Designing a nanobody against a halobacterial PadR regulator

The target is a DNA-binding transcriptional regulator of the PadR family from Halobacteria, or possibly one domain of it. The binding site combines two strands and their connecting loop with neighbouring helices.

Target sequence: MTKFLQSGRRRDLCVLLADAGELSGQQLKTRLEAHYDEHLDPKSFYGTLDALVDSGFLDVRTEGLADRYSLTDGGRRRLDEHVAWVHEHVDAE

Starting nanobody: QLQLVESGGGLVQAGGSMRLSCAASRNDDIPGMGWHRQAPGKQRELVAKILIGRIYYADSVKGRFTISRDNTKNTVYLQMNSLKVEDTAVYYCAALGEDSTPPYWGQGTQVTVSS

Structure prediction before any mutation:
Amino acid sequence: MTKFLQSGRRRDLCVLLADAGELSGQQLKTRLEAHYDEHLDPKSFYGTLDALVDSGFLDVRTEGLADRYSLTDGGRRRLDEHVAWVHEHVDAE
Amino acid sequence: QLQLVESGGGLVQAGGSMRLSCAASRNDDIPGMGWHRQAPGKQRELVAKILIGRIYYADSVKGRFTISRDNTKNTVYLQMNSLKVEDTAVYYCAALGEDSTPPYWGQGTQVTVSS
């Protein structure tokens, strides 16, 4: 089955897109690096985006030299399910 | 500051082939490079781009143009086959900047396809 939420990186990418709506690959990389305070290998990072697109969790469109990514309806549902699970188990407030 | 230098343009007969090259002056992590073109009286349009993991071609050039990249030389190439008169344009190399930075652009090279 897909690895949508088996990776922190995959989950955090979906969070960034849920917050912003649509971001370029470079914007995603920059924001995720800031979140982790570390450099991310480009091949691994963009491979993760491709996997999310191929699995149906992200949409991608061309804008000039950049590709821009957004959540699909399926991606949104899976993220919402995960967020609800987190709130159920860790959110006391 | 990144400088892009195009080469390879010129005059070619319809049906012919031509290869454009674009070298970047620094070899930093450039996430993407590509080619735009601008015909007289028209807006600049994306022709092809190569990102890590993705290649894009405009519909008008699919099957005829091939983009490739040599990361050891930070050089991007555009192989143009089966050229048509409507491919006549100034071709600009471009490279992605960081998050909010506009793309870097080359000076452009003229490609003229004669019938």

All structures and outcomes here come from computation, and none from laboratory measurement. Numbering runs sequentially along each chain, with no antibody scheme.

At the start, binder Lys49 in CDR2 hydrogen-bonds to the backbone of target Gly64, Leu65 and Ala66 and forms a salt bridge with Asp67. Binder Arg54 pairs with target Asp50 and Asp67, while binder His36, Ala94 and Leu96 surround target Leu65. Each design makes replacements in the parent, the best nanobody so far.

Problem: What do G34P, R54K and Y56H do together?

Solution: Predicted binding is much weaker, and no reliable pose emerges. The parent's Gly34 lies at the edge of target Leu65, and a rigid proline may distort the binder there, though the three effects cannot be separated.

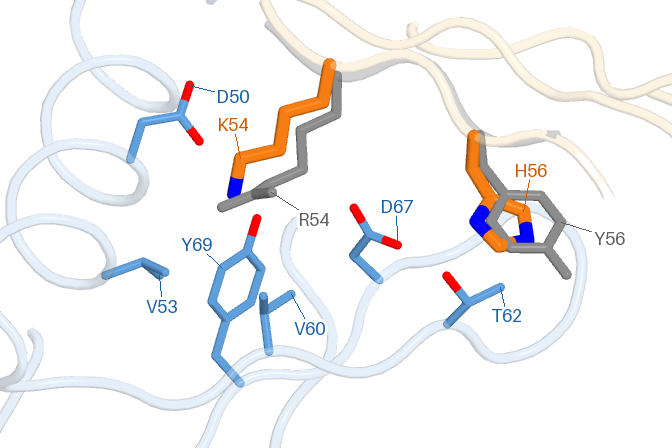
R54K and Y56H near target Asp50, Thr62 and Asp67, with old side chains gray, new ones orange and target residues blue. These views use one predicted model apiece and draw its polar contacts as dashes; the text counts only contacts that most of the models share.

Problem: How does a design with R54L, L96G and G97L fare?

Solution: Computed binding goes down sharply, leaving the pose uncertain. Leucine cannot make Arg54's salt bridges, and glycine lacks the side chain that Leu96 rests against target Gln26, Leu65 and Ala66. Either loss could matter.

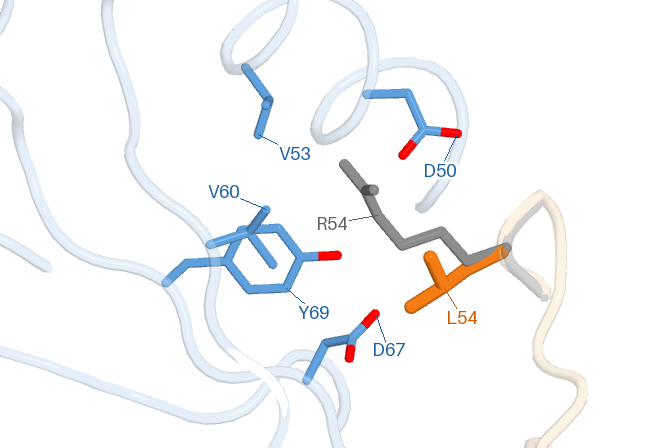
R54L beside target Asp50, Asp67 and Tyr69.

Problem: What follows from G34V, R54I and G97N?

Solution: This is a far poorer predicted binder, with no dependable placement. Isoleucine offers the two target aspartates no positive charge, and valine may crowd the space near target Leu65.

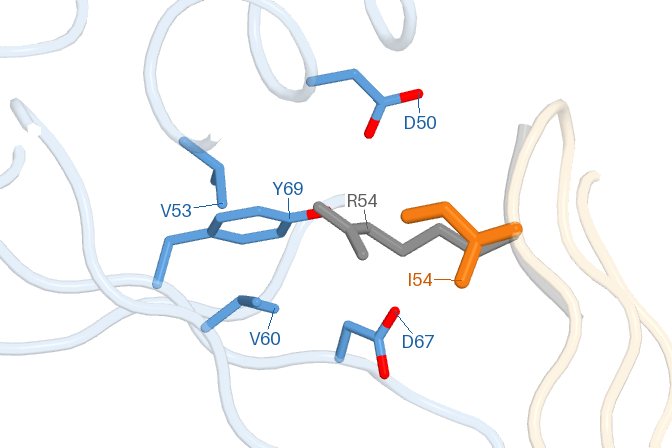
R54I with target Asp50, Val60 and Asp67.

Problem: Do G34Q, K49N and L96Q change predicted binding?

Solution: It becomes much weaker, and the complex is unresolved. Asparagine is neutral and probably too short for Lys49's bonds to the target loop, while glutamine makes a less hydrophobic partner for target Leu65 than leucine does.

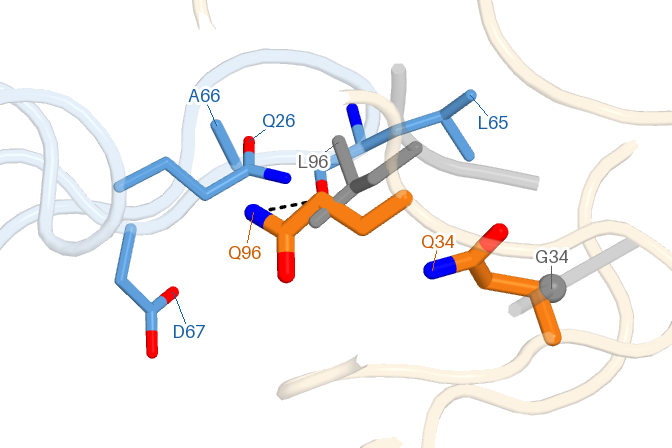
L96Q and G34Q around target Gln26, Leu65 and Ala66.

Problem: What is the effect of P31I, E98D and S100E?

Solution: Computed binding goes up, and this design becomes the parent. Ile31 packs against target Tyr46, which proline only grazed. Binder positions 98 and 100 previously had no steady partners. Now Asp98 forms a salt bridge with target Lys29 and touches Pro42, while Glu100 lies against target Gln26, Gln27 and Thr30, hydrogen-bonding to the last. This wider hold on the helices plausibly explains the shared gain.

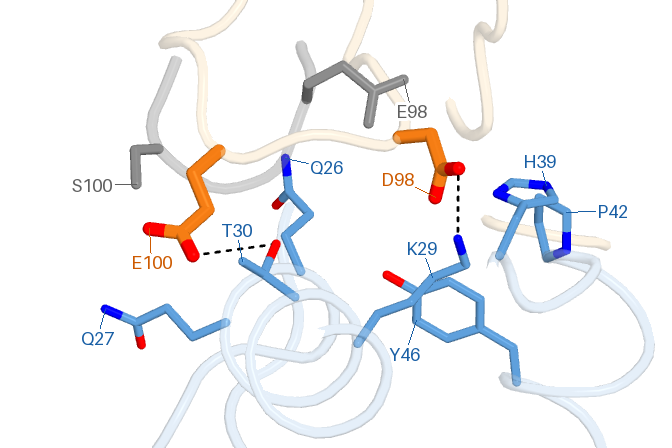
E98D and S100E facing target Gln26, Gln27, Lys29, Thr30 and Pro42.

Problem: Where do M33L, A94F and L96T lead?

Solution: Predicted binding is far weaker, without a trustworthy pose. The parent's small Ala94 already meets target Leu65, so phenylalanine may not fit, and threonine offers less nonpolar surface than Leu96.

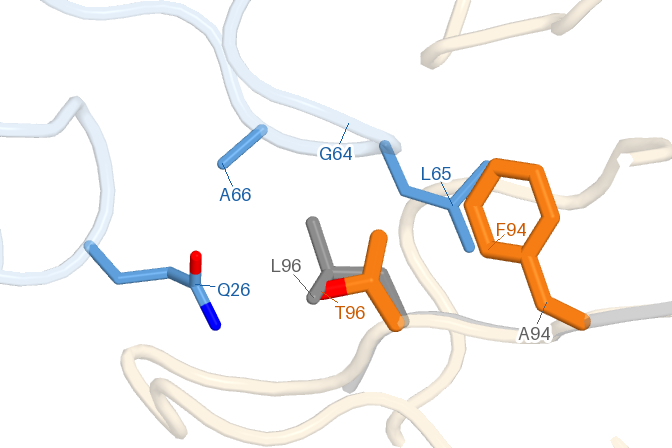
L96T and A94F near target Gly64, Leu65 and Ala66.

Problem: How do Y56L, L96A and D98Y compare with the parent?

Solution: They make a much poorer predicted binder that cannot be placed reliably. Tyrosine removes the charge paired with target Lys29, and alanine probably falls short of Leu96's packing partners.

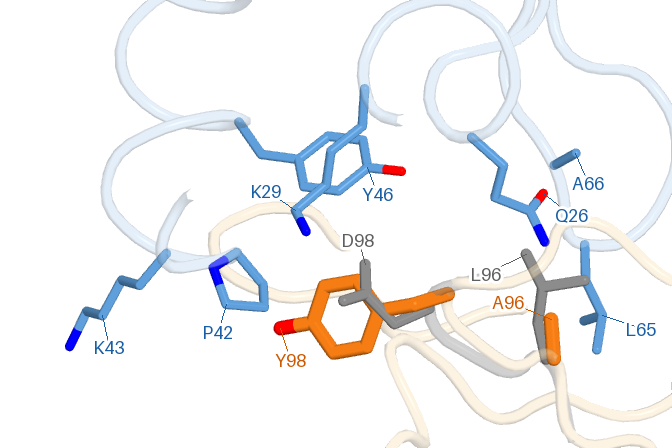
D98Y and L96A with target Gln26, Lys29, Pro42 and Leu65.

Problem: What happens with I52M, Y56H and G97K?

Solution: Predicted binding is stronger, and all three replacements carry forward. Flexible Met52 reaches target Pro42 and Tyr46, where the parent's isoleucine meets only Tyr46. His56 keeps the contact with target Thr62, and Lys97 keeps a backbone hydrogen bond to target Gln26. The visible change is at position 52, but that does not establish the cause.

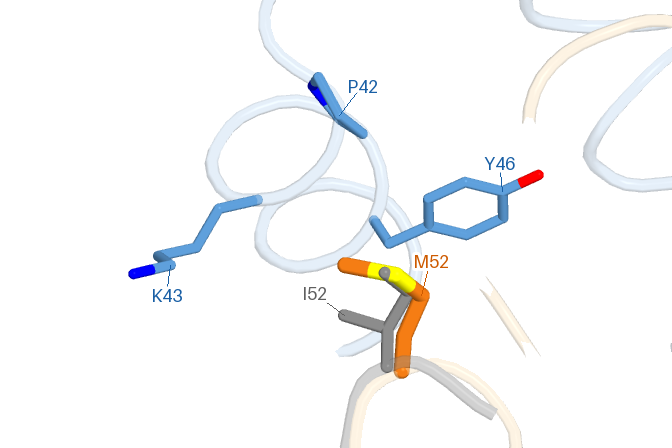
I52M beside target Pro42, Lys43 and Tyr46.

Problem: What do H56T, A94S and E100N bring?

Solution: Computed binding goes down. Ser94 still touches target Leu65, but Thr56 only skims target Thr62, and Asn100 loses glutamate's packing and its hydrogen bond to target Thr30. The shorter side chains seem to lack reach.

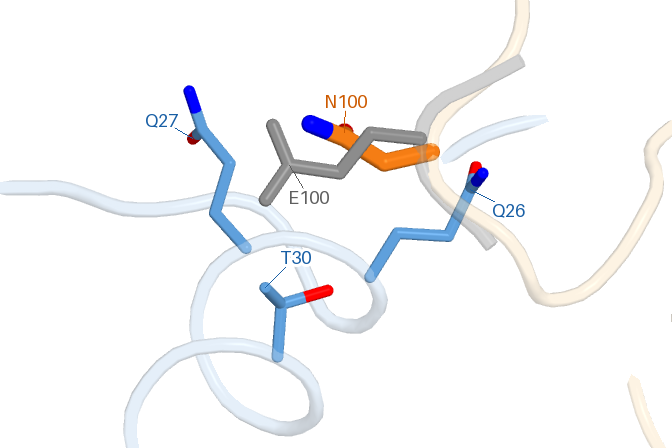
E100N next to target Gln26, Gln27 and Thr30.

Problem: How does the nanobody respond to I31F, M52Y and A94F?

Solution: Its predicted binding is much weaker, with no clear pose. The parent's Ile31 and Met52 already lean on target Tyr46, and its Ala94 on target Leu65, so three aromatic rings may overfill these spaces.

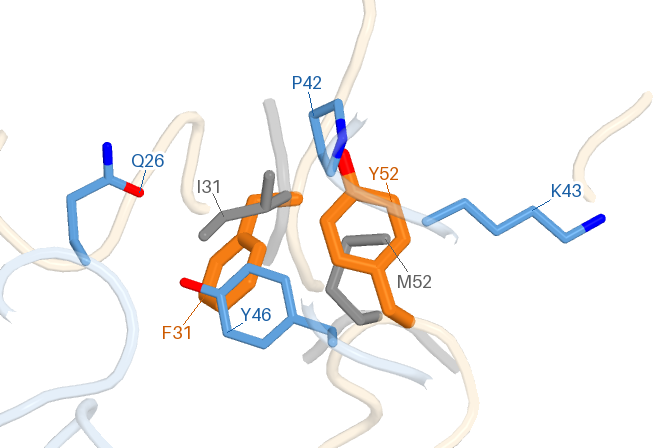
M52Y and I31F around target Gln26, Pro42 and Tyr46.

Problem: What results from I31T, H56Y and L96W?

Solution: Computed binding goes down steeply, and the arrangement is uncertain. Tyrosine was accommodated at position 56 earlier, so likelier causes are tryptophan's bulk beside target Leu65 or threonine's smaller surface against target Tyr46.

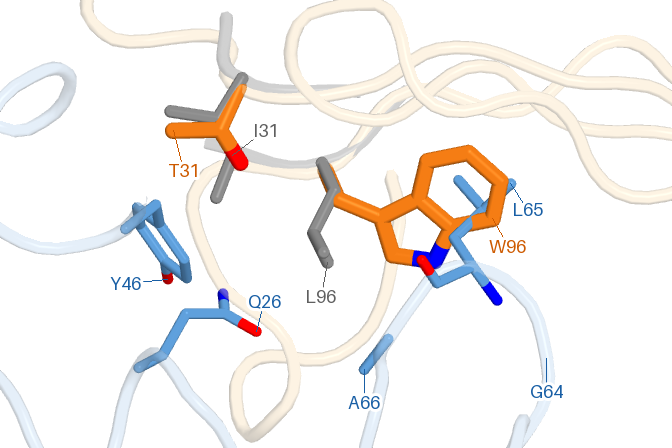
L96W and I31T near target Gln26, Tyr46 and Leu65.

Problem: What about G34N, K49V and L96Y?

Solution: The design is a far poorer predicted binder and has no credible pose. Valine's side chain can make neither Lys49's hydrogen bonds nor its salt bridge, and the other replacements may crowd target Leu65.

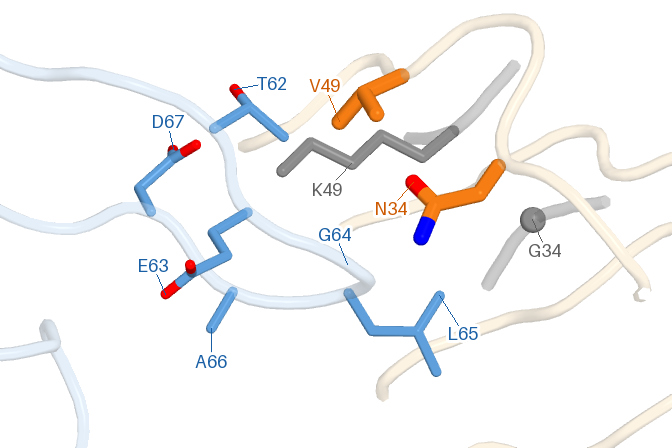
K49V and G34N along target Gly64, Leu65, Ala66 and Asp67.

Problem: How do G34V, L51Q and H56S turn out?

Solution: Predicted binding is much weaker, and the new contacts cannot be read with confidence. Polar replacements may give up Leu51's packing against target Ala66 and Asp67 and His56's against target Thr62. Losing binder Gly34 is again a suspect.

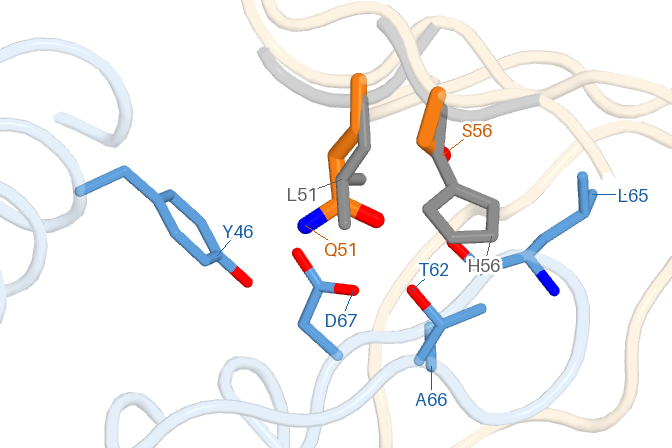
L51Q and H56S with target Thr62, Ala66 and Asp67.

Problem: What comes of K49T, R54H and D98E?

Solution: Computed binding drops a long way, with no settled pose. D98E preserves its charge, so the likelier cause is removing both positive partners of target Asp67, one of which also serves Asp50.

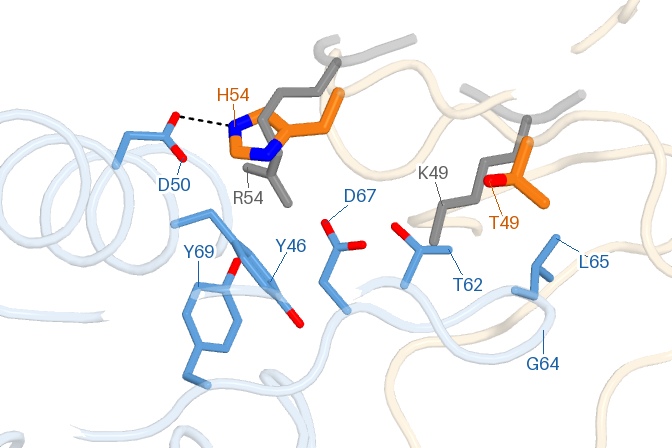
K49T and R54H facing target Asp50, Asp67 and Tyr69.

Problem: Do M52I, H56Y and D99G make a difference?

Solution: Predicted binding is weaker, which the contacts at the replaced positions do not explain. Ile52 touches target Pro42, Lys43 and Tyr46, Tyr56 still meets target Thr62, and Gly99 retains a backbone hydrogen bond to target Gln26. Elsewhere, binder Leu51 and Glu100 lose some packing, which may contribute.

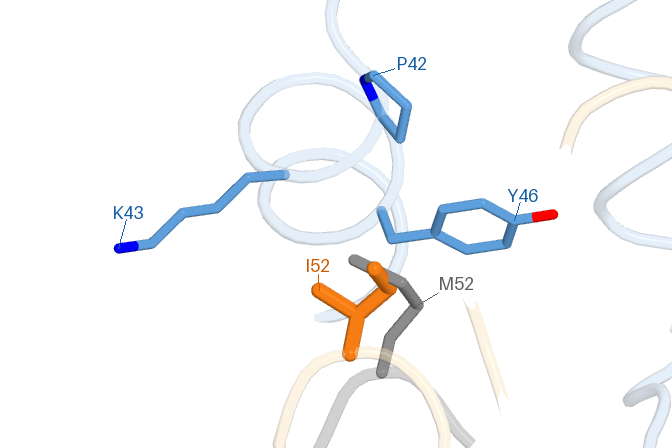
M52I beside target Pro42, Lys43 and Tyr46.

Problem: How does a design with G32V, M33V and E100T perform?

Solution: It is a poorer predicted binder. Val32 gains contact with target Leu65, while position 33 remains peripheral. Thr100 holds target Gln26 but loses Gln27 and Thr30, which may outweigh that gain.

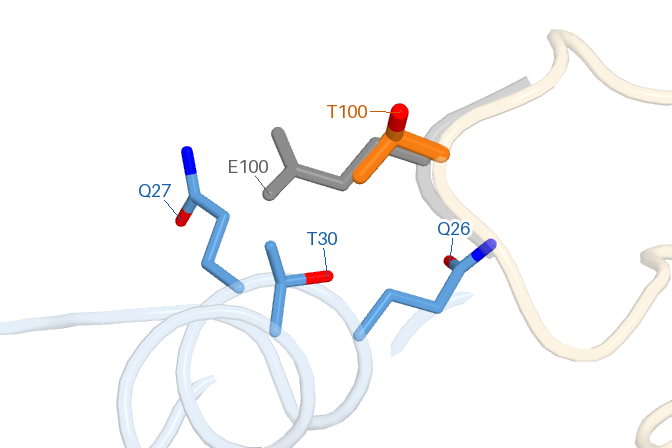
E100T next to target Gln26, Gln27 and Thr30.

Problem: What is the outcome of R54K, H56Q and D99N?

Solution: Computed binding is about unchanged, so the parent stays. Lys54 keeps the salt bridge to target Asp50 but loses Asp67 and Tyr69, and binder Glu100 loses packing. New hydrogen bonds may compensate: Gln56 bonds to target Thr62, and Asn99 trades target Gln26 for Lys29 and Glu33.

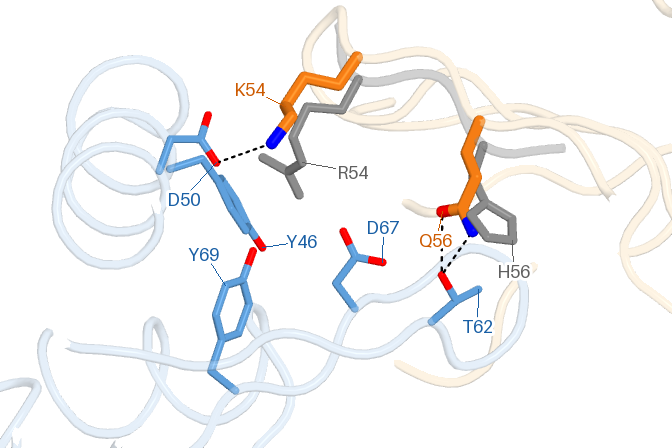
R54K and H56Q near target Asp50, Thr62, Asp67 and Tyr69.

Problem: How do I31L, M52L and K97R affect the design?

Solution: Computed binding goes down. Leu31 keeps isoleucine's partners, but Leu52 misses target Pro42, and binder positions 97 and 99 lose their backbone hydrogen bonds to target Gln26. Even similar side chains appear able to disturb the fit.

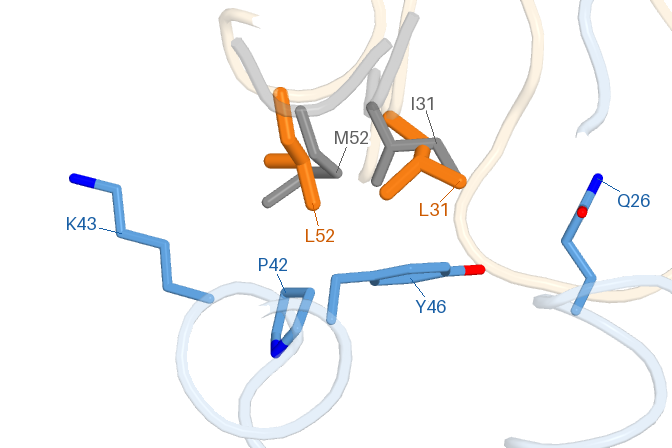
M52L and I31L around target Gln26, Pro42 and Tyr46.

Problem: What do K49M, R54L and E100Q produce?

Solution: Predicted binding is far weaker, and no convincing complex forms. All three replacements remove a charge. Methionine resembles lysine in shape but lacks its amino group, so with Arg54 also gone, target Asp50 and Asp67 are probably left unpaired.

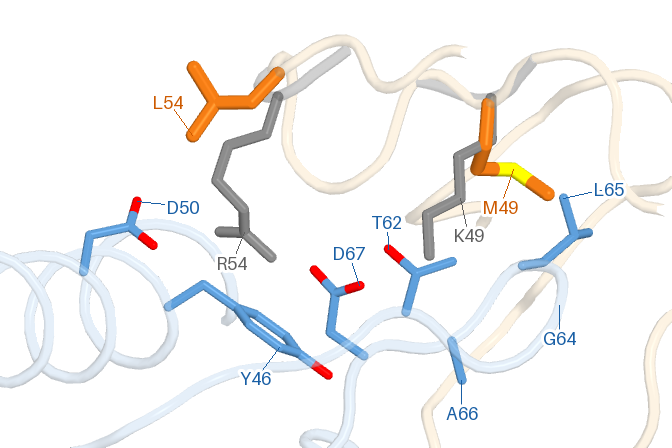
K49M and R54L with target Asp50, Leu65, Asp67 and Tyr69.

The best design overall carries P31I, I52M, Y56H, G97K, E98D and S100E. It is a far better predicted binder than the start, and its interface is modelled with moderate confidence.

Final nanobody: QLQLVESGGGLVQAGGSMRLSCAASRNDDIIGMGWHRQAPGKQRELVAKILMGRIHYADSVKGRFTISRDNTKNTVYLQMNSLKVEDTAVYYCAALKDDETPPYWGQGTQVTVSS

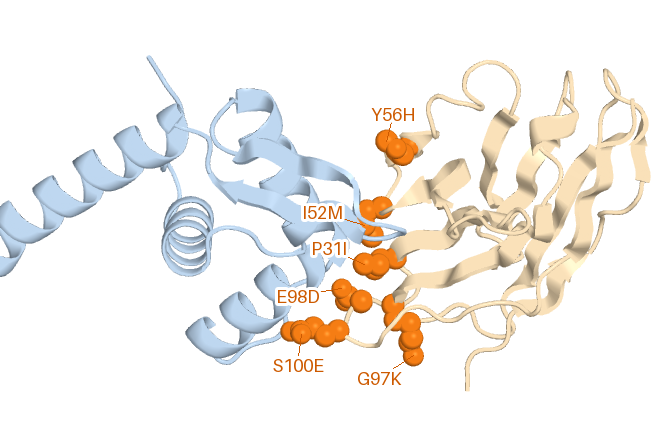
The final complex, with the target pale blue, the binder pale orange and side chains that differ from the start as orange spheres.

The predictions favor positive side chains at binder positions 49 and 54: lysine for the target's loop backbone and Asp67, and arginine for its Asp50, Asp67 and Tyr69, with lysine at 54 tolerated in one combination. Around target Leu65, they favor binder Gly34, a small residue at 94 and Leu96, with Leu51 packing nearby.

Against the helices, they favor nonpolar binder Ile31 and Met52 at target Tyr46, binder Asp98 opposite target Lys29, and the reach of binder Glu100 toward target Thr30, with CDR3 backbone bonds to target Gln26 intact. Binder position 56 accepts several side chains that reach target Thr62.

Because replacements always come in groups, these preferences are inferences. The predictions argue against neutralizing binder positions 49 and 54, enlarging 34, placing an aromatic ring at 94, replacing Leu96 or shortening Glu100.